Q: The target is a DUF86 domain-containing protein: MREYRLFLADIVEAIDEIEDFTSGMDFTEFLNDRKTQKAVVKNIEIIGEAAKNVPDEIKASYPDIPWRVIVGMRDRLAHGYFGIDYVIVWDVVGNRLIGLRDSIRAILVEID

The starting antibody Fv is: VH: QVQLQESGPGLVKPSQTLSLTCSFSGFSLSPDYYDDGWIRQPSGKGLEWLAYIYPLNIKRYNPSLKSRLTISKDTSKNQVSLKITSVTAADTAVYFCARGKIAFFSYWGQGTLVTVSS VL: DIQMTQSTSSLSASVGDRVTITCRASQRSRTFVAWYQQKPGKAVKLLIYYAFVLESGVPSRFSGSGSGTDYTLTISSLQQEDFATYFCQQVYKGVFTFGQGTKLEIK

Folding the sequences together gives this model.
Amino acid sequence: MREYRLFLADIVEAIDEIEDFTSGMDFTEFLNDRKTQKAVVKNIEIIGEAAKNVPDEIKASYPDIPWRVIVGMRDRLAHGYFGIDYVIVWDVVGNRLIGLRDSIRAILVEID
Amino acid sequence: QVQLQESGPGLVKPSQTLSLTCSFSGFSLSPDYYDDGWIRQPSGKGLEWLAYIYPLNIKRYNPSLKSRLTISKDTSKNQVSLKITSVTAADTAVYFCARGKIAFFSYWGQGTLVTVSS
Amino acid sequence: DIQMTQSTSSLSASVGDRVTITCRASQRSRTFVAWYQQKPGKAVKLLIYYAFVLESGVPSRFSGSGSGTDYTLTISSLQQEDFATYFCQQVYKGVFTFGQGTKLEIK
Repeated sequence: MREYRLFLADIVEAIDEIEDFTSGMDFTEFLNDRKTQKAVVKNIEIIGEAAKNVPDEIKASYPDIPWRVIVGMRDRLAHGYFGIDYVIVWDVVGNRLIGLRDSIRAILVEID
Repeated sequence: QVQLQESGPGLVKPSQTLSLTCSFSGFSLSPDYYDDGWIRQPSGKGLEWLAYIYPLNIKRYNPSLKSRLTISKDTSKNQVSLKITSVTAADTAVYFCARGKIAFFSYWGQGTLVTVSS
Repeated sequence: DIQMTQSTSSLSASVGDRVTITCRASQRSRTFVAWYQQKPGKAVKLLIYYAFVLESGVPSRFSGSGSGTDYTLTISSLQQEDFATYFCQQVYKGVFTFGQGTKLEIK
């Protein structure tokens, strides 16, 4: 078994969970839902860690995927000592994961 | 004080490539933390989004124009550029660059007029 | 396709009036909606993002509301400096779409 397949699958699952947890939600509802906030941030961390573990030669084969942005996405959420900026988290939910899931699924189909 | 300055040719002939550059100054964060975009406005008309570039070179384009557009960012020069190929009179507009930390535009340039004419 | 519709192209009001400008998204937005102010000879200014959140430095007389497909910008007491054209904008699936604009003329 190709171990990096598991990391790609983790990315897809984490994106699916973010979409499921925030489905139908607007920003005000998100700001008032601490459980959903924590779950979304955790899944963004999972996406970043999984992407970090994908081998560089695999990343080079799929240059249209913004691997370095994905790996660094959790760091973008923080204001250092002051914690998580949920304005930026909401931007990730709505705007940064677009197309990533489908691109990763296409890789999974190719390697099978 | 933050500043965005568009630079362009003013006049371009049909079928040529239009090239635009936006220079940024006075921003407190590294260029790597900002999203940048290009928007245009034909005379007497509304705003039309053209292109958007995320940090680390992720690019998005207006689907109706995608085949003609190229956005690029040079973080060392704190500049973003747009190319539009095969221009026609329909590309005559004021062109704006814009910048933000999220997928909205907190800062805009004053705009530069580009006329496509023979 | 993805559209933002501002059905009112022009609106006249007096200083001190409460003004409401509306915008309809063709797709449910989940409040990924912003409002911008454009004055002749001036840079475009972001007023509201995420449908509700006031941008830093924007006067508190401006507010935003809405959900789903229907969004509004409200100016609670119109000032002379508020004469401008107002655009709504949605981000949906990576596409940025502006409304046609509503020109606010002060009597």

A: All structures and effects on binding here are computed, so they are plausible estimates rather than measurements.

Q: Number each chain sequentially, with VH or VL marking binder residues and the target's left bare. VL Y49, in the framework, rests against V87. Does VL Y49W weaken binding?

A: Yes, predicted binding falls sharply. Tryptophan still touches V87, so the contacts don't explain the loss.

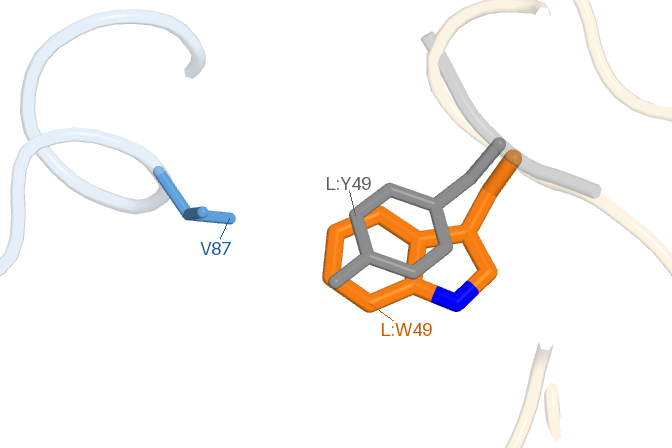
VL Y49W beside V87, with the old side chain gray, the new one orange and the target's residues blue. These views use one predicted model apiece and draw its polar contacts as dashes; the text counts only contacts that most of the models share.

Q: VL Y50 in CDR-L2 lies against F27, V87 and W90 and hydrogen-bonds to the backbone of V87 and D91. Could VL Y50I cost the binder some of its grip?

A: Yes, the modelled grip loosens greatly, and no reliable pose emerges. Isoleucine has neither the ring nor the hydroxyl, which probably compromises both packing and hydrogen bonding.

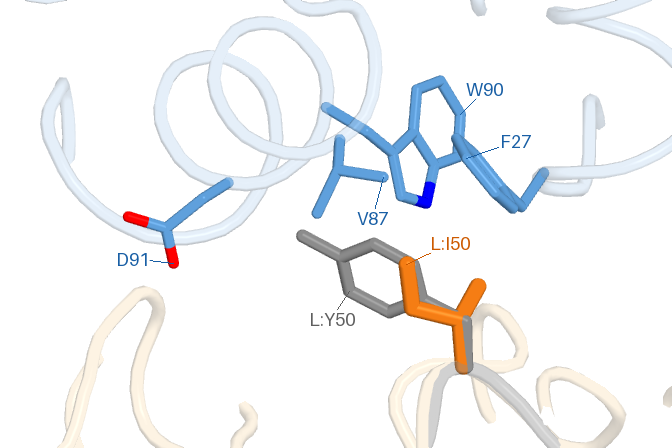
VL Y50I laid onto the earlier design's pose, with F27, V87, W90 and D91.

Q: VL T31 in CDR-L1 touches D26 and hydrogen-bonds to the F27 backbone. Does VL T31H weaken or strengthen binding?

A: It strengthens predicted binding, and this becomes the working design. Histidine keeps those contacts, adding packing against F27 and a bond to the T28 backbone. Nearby, VL R28 and VL R30 gain hydrogen bonds to G24 and W90, respectively. A polar ring seems to suit a spot offering both surface and backbone partners.

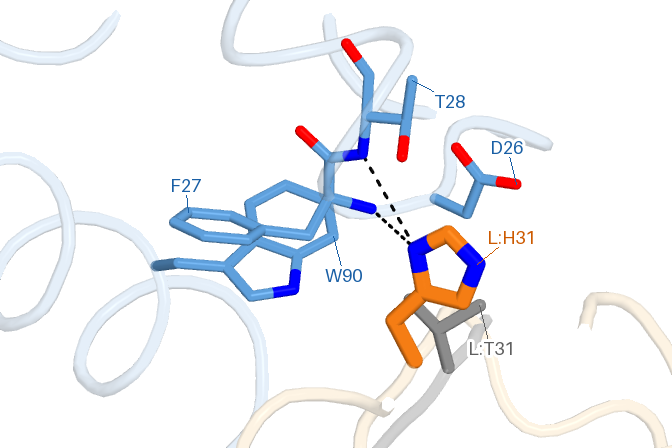
VL T31H with D26, F27, T28 and W90.

Q: Back at the tyrosine touching V87, say what VL Y49E does to the interaction.

A: It loosens the computed interaction severely, leaving the pose uncertain. A charge is probably a poor neighbour for valine. Since tryptophan also fares badly, tyrosine's particular shape may matter too.

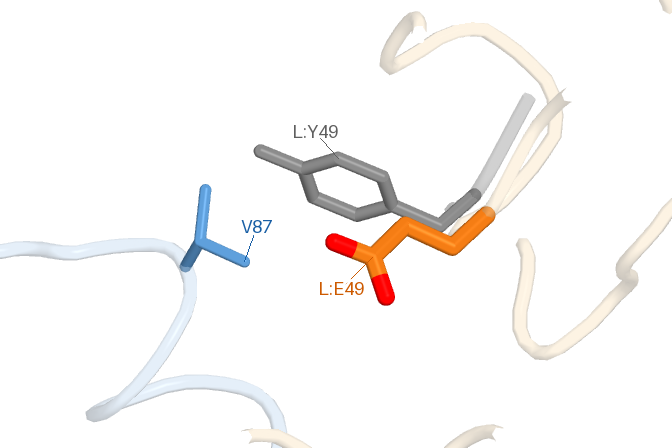
VL Y49E beside V87.

Q: VH I102 in CDR-H3 sits against V87, I88 and D91. State whether VH I102L is favourable or unfavourable for binding.

A: Strongly unfavourable, in the prediction. Leucine loses V87, as does VL Y49, and hydrogen bonds from VH Y54 to N95 and VH K101 to R76 disappear. Moving the side chain's branch point may shift how the whole binder sits.

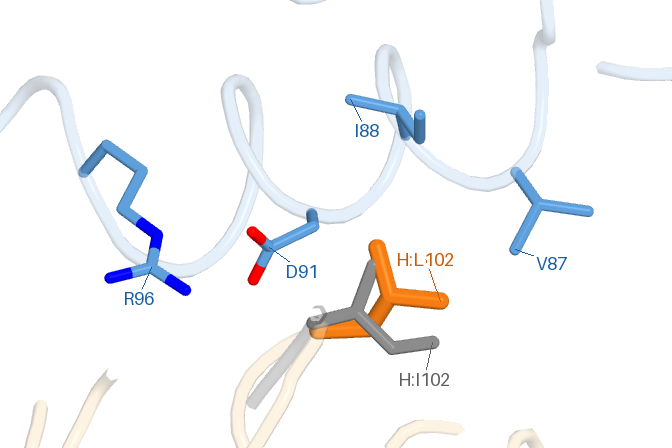
VH I102L with V87, I88, D91 and R96.

Q: VL V53 in CDR-L2 only grazes F27. Does VL V53W weaken binding?

A: Yes, a large loss is predicted. Tryptophan reaches the target's F27, L31 and V87, but VL F52 loses F27. The bulky ring may win its contacts by displacing a useful neighbour.

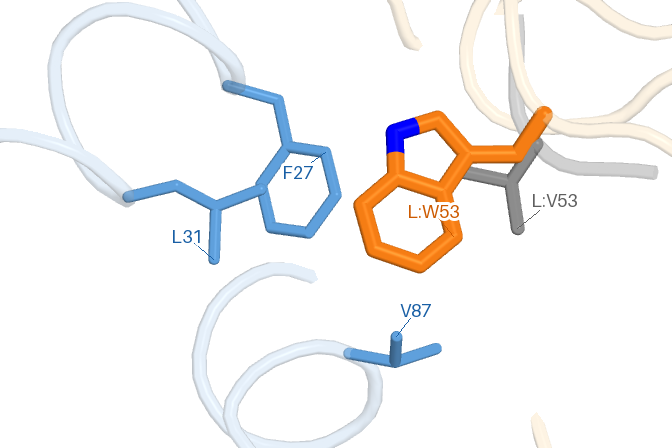
VL V53W with the target's F27, L31 and V87.

Q: VH R60 in CDR-H2 just brushes I98. Could VH R60K cost some grip?

A: No, the expected grip stays about the same, and the working design keeps arginine. Lysine makes no lasting contact, so this position probably contributes little.

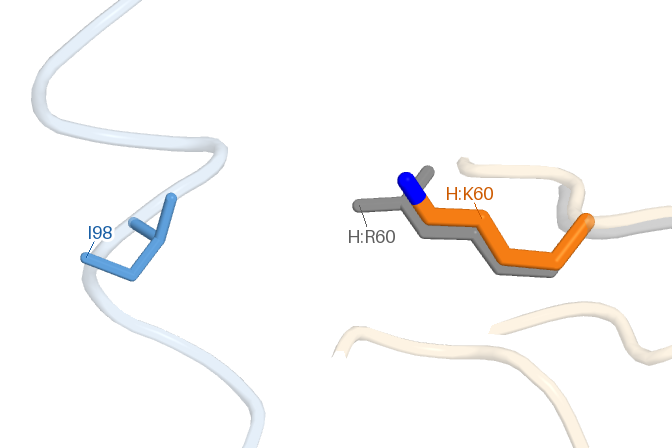
VH R60K with I98.

Q: VL R30 in CDR-L1 hydrogen-bonds to the T22 and M25 backbone, lies along M25, D26 and W90, and bonds to W90 through its own backbone. Does VL R30N weaken or strengthen binding?

A: It weakens predicted binding greatly, with no dependable pose. Asparagine can form hydrogen bonds, but is probably too short to reach the same partners.

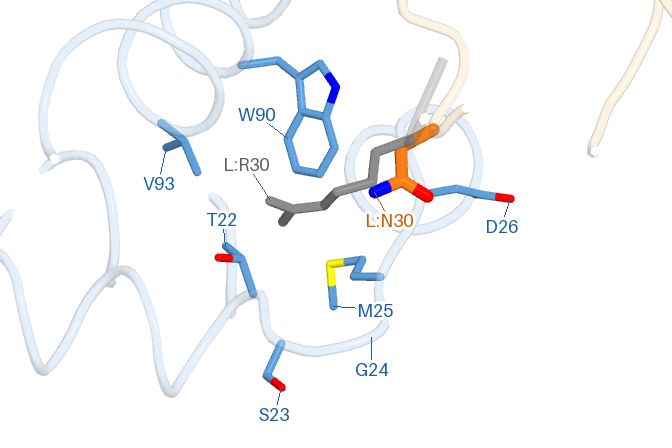
VL R30N with T22, M25, D26, W90 and their neighbours.

Q: Returning to the isoleucine against V87, I88 and D91, say what VH I102M does to the interaction.

A: It loosens the modelled interaction sharply. Methionine keeps those partners, but CDR-H2 contacts rearrange: VH Y54 loses its N95 bond, and VH I58 trades P66 for G99. Taken with leucine, this suggests that isoleucine's rigid, beta-branched shape matters beyond its hydrophobicity.

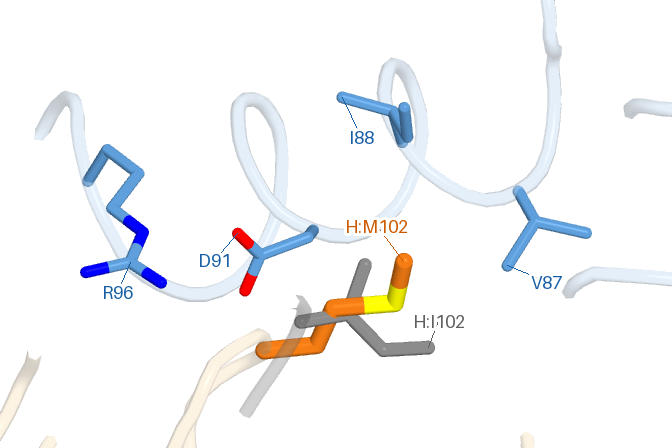
VH I102M with V87, I88, D91 and R96.

Q: VH P55 in CDR-H2 hardly reaches V69 and R96. State whether VH P55Y is favourable or unfavourable.

A: Favourable for predicted binding, so it joins the working design. Tyrosine settles against P66, V69, M73 and R96, and VH Y52 gains a hydrogen bond to R96, though VH L56 leaves R68. The ring probably covers a largely hydrophobic patch that proline leaves open.

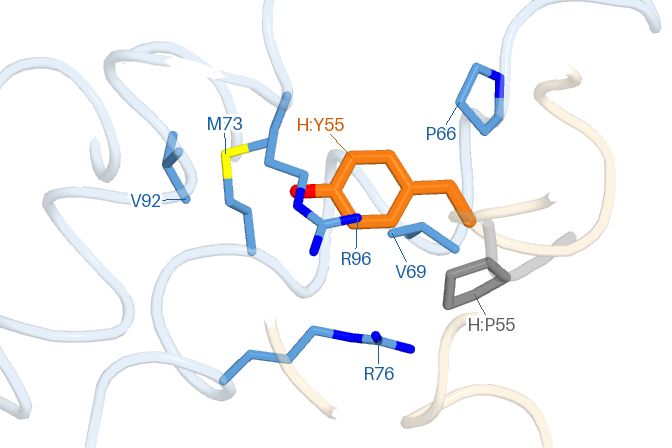
VH P55Y with P66, V69, M73, R76, V92 and R96.

Q: VH Y33 in CDR-H1 skims R76. Does VH Y33E weaken binding?

A: No, computed binding looks unaffected, and the mutation isn't kept. Glutamate also only skims R76, forming no salt bridge despite the opposite charge. Hydrogen bonds around N95 and R96 are exchanged, perhaps cancelling out.

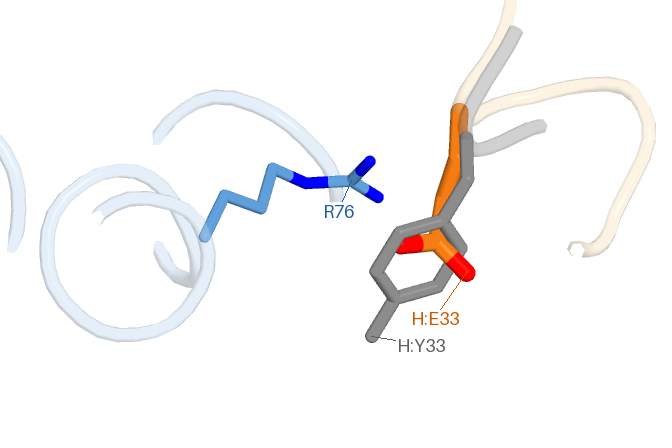
VH Y33E beside R76.

Q: VL F32 in CDR-L1 covers W90, G94 and N95. Could VL F32Y cost some grip?

A: No, the predicted grip holds about steady, and phenylalanine stays. Tyrosine keeps W90 and G94 and adds hydrogen bonds to both, but loses N95. The new bonds may do little more than repay the cost of taking the hydroxyl out of water.

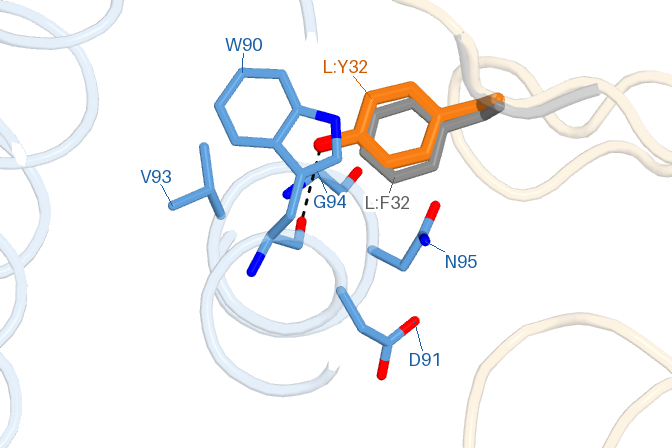
VL F32Y with W90, D91, V93, G94 and N95.

Q: VL H31 now touches D26 and F27 and bonds to the F27 backbone. Does VL H31L weaken or strengthen binding?

A: It weakens modelled binding. Leucine contacts D26, F27 and T28 but makes no hydrogen bond, and VL R30 loses its packing against M25. Histidine's advantage probably lies in combining packing with polar bonding.

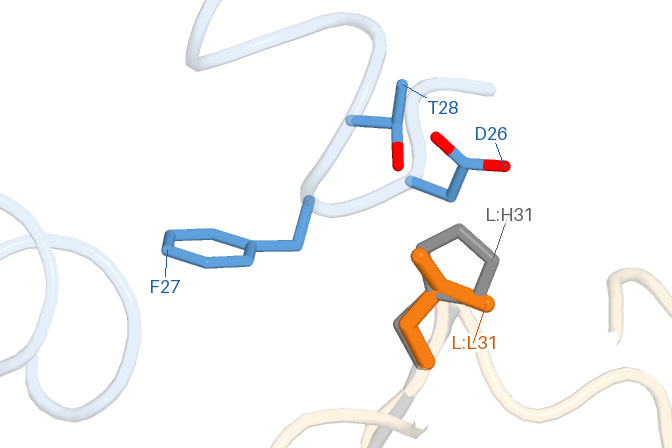
VL H31L with D26, F27 and T28.

Q: In the current working design, VH R60 has no stable target contact. Say what VH R60K does in this setting.

A: Nothing notable; the predicted interaction holds, and arginine remains. Lysine doesn't engage the target either, as fits a peripheral position.

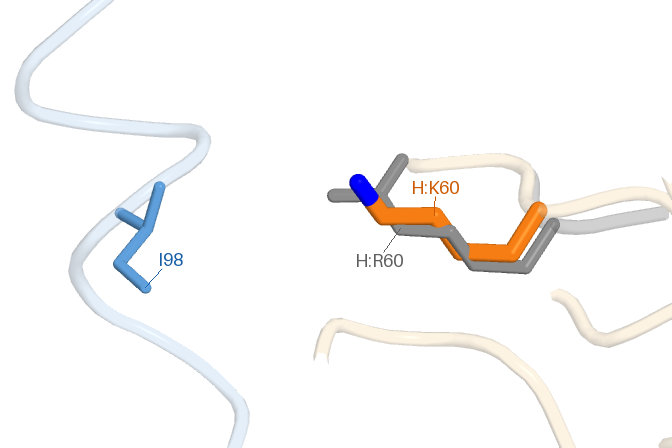
VH R60K with I98.

Q: VH D35 in CDR-H1 forms a salt bridge with R96. State whether VH D35K is favourable or unfavourable.

A: It is predicted to be very unfavourable, and the binder can't be placed with confidence. Reversing the charge probably turns attraction to R96 into repulsion.

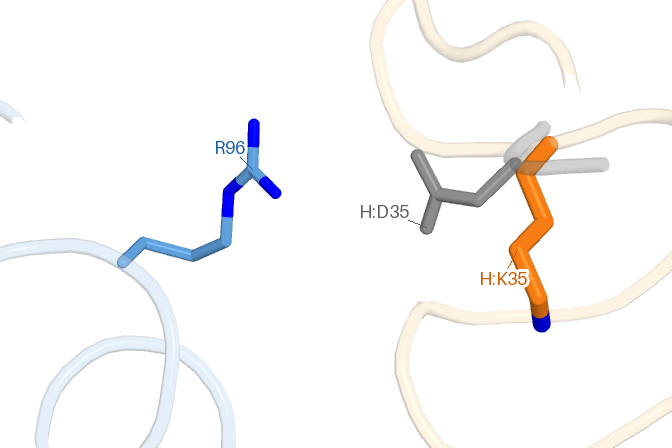
VH D35K beside R96.

Q: VH Y54 in CDR-H2 leans on R96 and hydrogen-bonds to the N95 backbone. Does VH Y54N weaken binding?

A: No, it strengthens predicted binding and enters the working design. Asparagine only brushes N95 and R96, so its own contacts don't explain the gain. VH Y55 trades P66 for R76, VH L56 and VH N57 pick up P66, and VH I102 loses I88. A smaller residue may let the loop settle better.

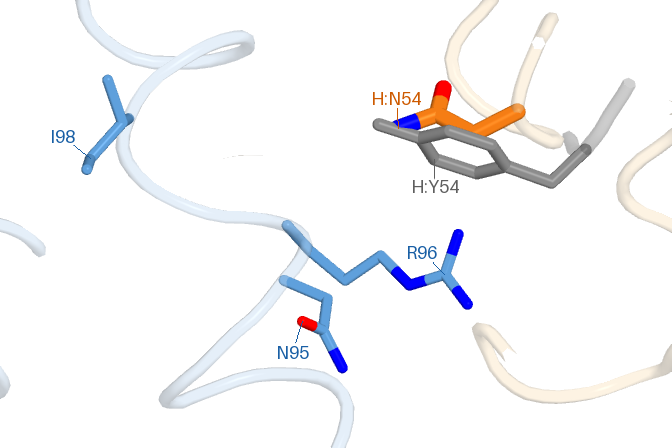
VH Y54N with N95, R96 and I98.

Q: VL F32 still covers W90, G94 and N95. Could VL F32L cost some grip?

A: Yes, the computed grip loosens. Leucine retains only G94, and VL K93 loses I98. Since tyrosine is tolerated, a broad aromatic face seems to be what this stretch of helix needs.

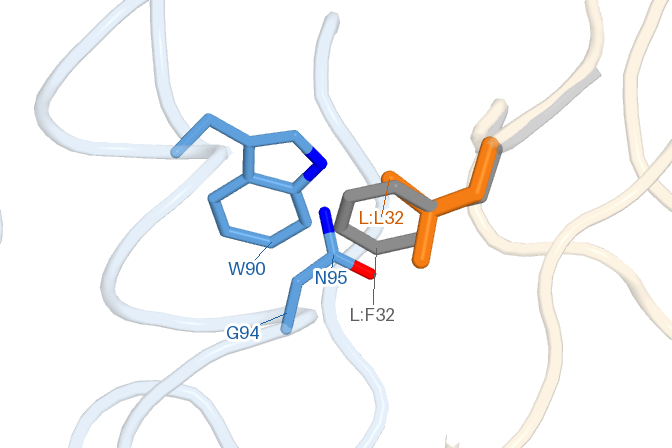
VL F32L with W90, G94 and N95.

Q: VH Y55 now lies against V69, R76 and R96. Does VH Y55L weaken or strengthen binding?

A: It weakens predicted binding greatly. Leucine touches the same residues, but surrounding contacts shift, and hydrogen bonds from VH Y33 to R76 and VH Y52 to R96 are among the losses. A flat ring may support these arginines better than leucine or proline can.

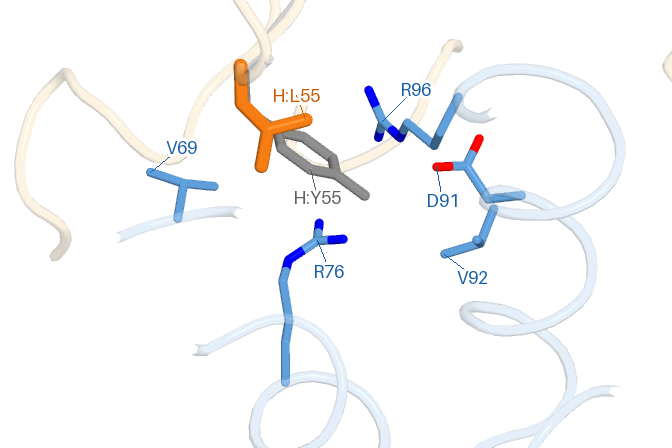
VH Y55L with V69, R76, D91, V92 and R96.

Q: Which design comes out best overall?

A: VL T31H + VH P55Y + VH Y54N, which is predicted to bind far better than the start and has a confidently modelled interface. Its sequence is: VH: QVQLQESGPGLVKPSQTLSLTCSFSGFSLSPDYYDDGWIRQPSGKGLEWLAYINYLNIKRYNPSLKSRLTISKDTSKNQVSLKITSVTAADTAVYFCARGKIAFFSYWGQGTLVTVSS VL: DIQMTQSTSSLSASVGDRVTITCRASQRSRHFVAWYQQKPGKAVKLLIYYAFVLESGVPSRFSGSGSGTDYTLTISSLQQEDFATYFCQQVYKGVFTFGQGTKLEIK

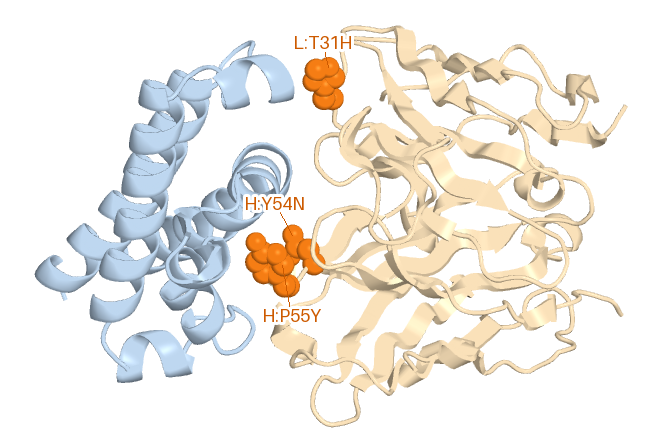
The whole final complex, with the target pale blue, the binder pale orange and the side chains of VL H31, VH N54 and VH Y55 as orange spheres.

Q: What does this target want from a binder?

A: On VL, the predictions favour aromatic rings along the target helix from V87 to N95: tyrosine at VL 49 and VL 50, and phenylalanine or tyrosine at VL 32. The backbone from T22 to T28 suits side chains that both pack and hydrogen-bond, namely the long VL R30 and the polar ring of VL H31.

On VH, they favour aspartate at VH 35 opposite R96, tyrosine at VH 55 against V69, R76 and R96, the smaller asparagine beside it at VH 54, and isoleucine at VH 102 against D91. The swaps tried at VH 33 and VH 60 matter little.

They argue against replacing the key rings with aliphatic side chains, shortening VL R30, and putting positive charge at VH 35 or negative charge at VL 49. Tryptophan at VL 49 or VL 53 is also best avoided, as are the seemingly mild leucine and methionine at VH 102.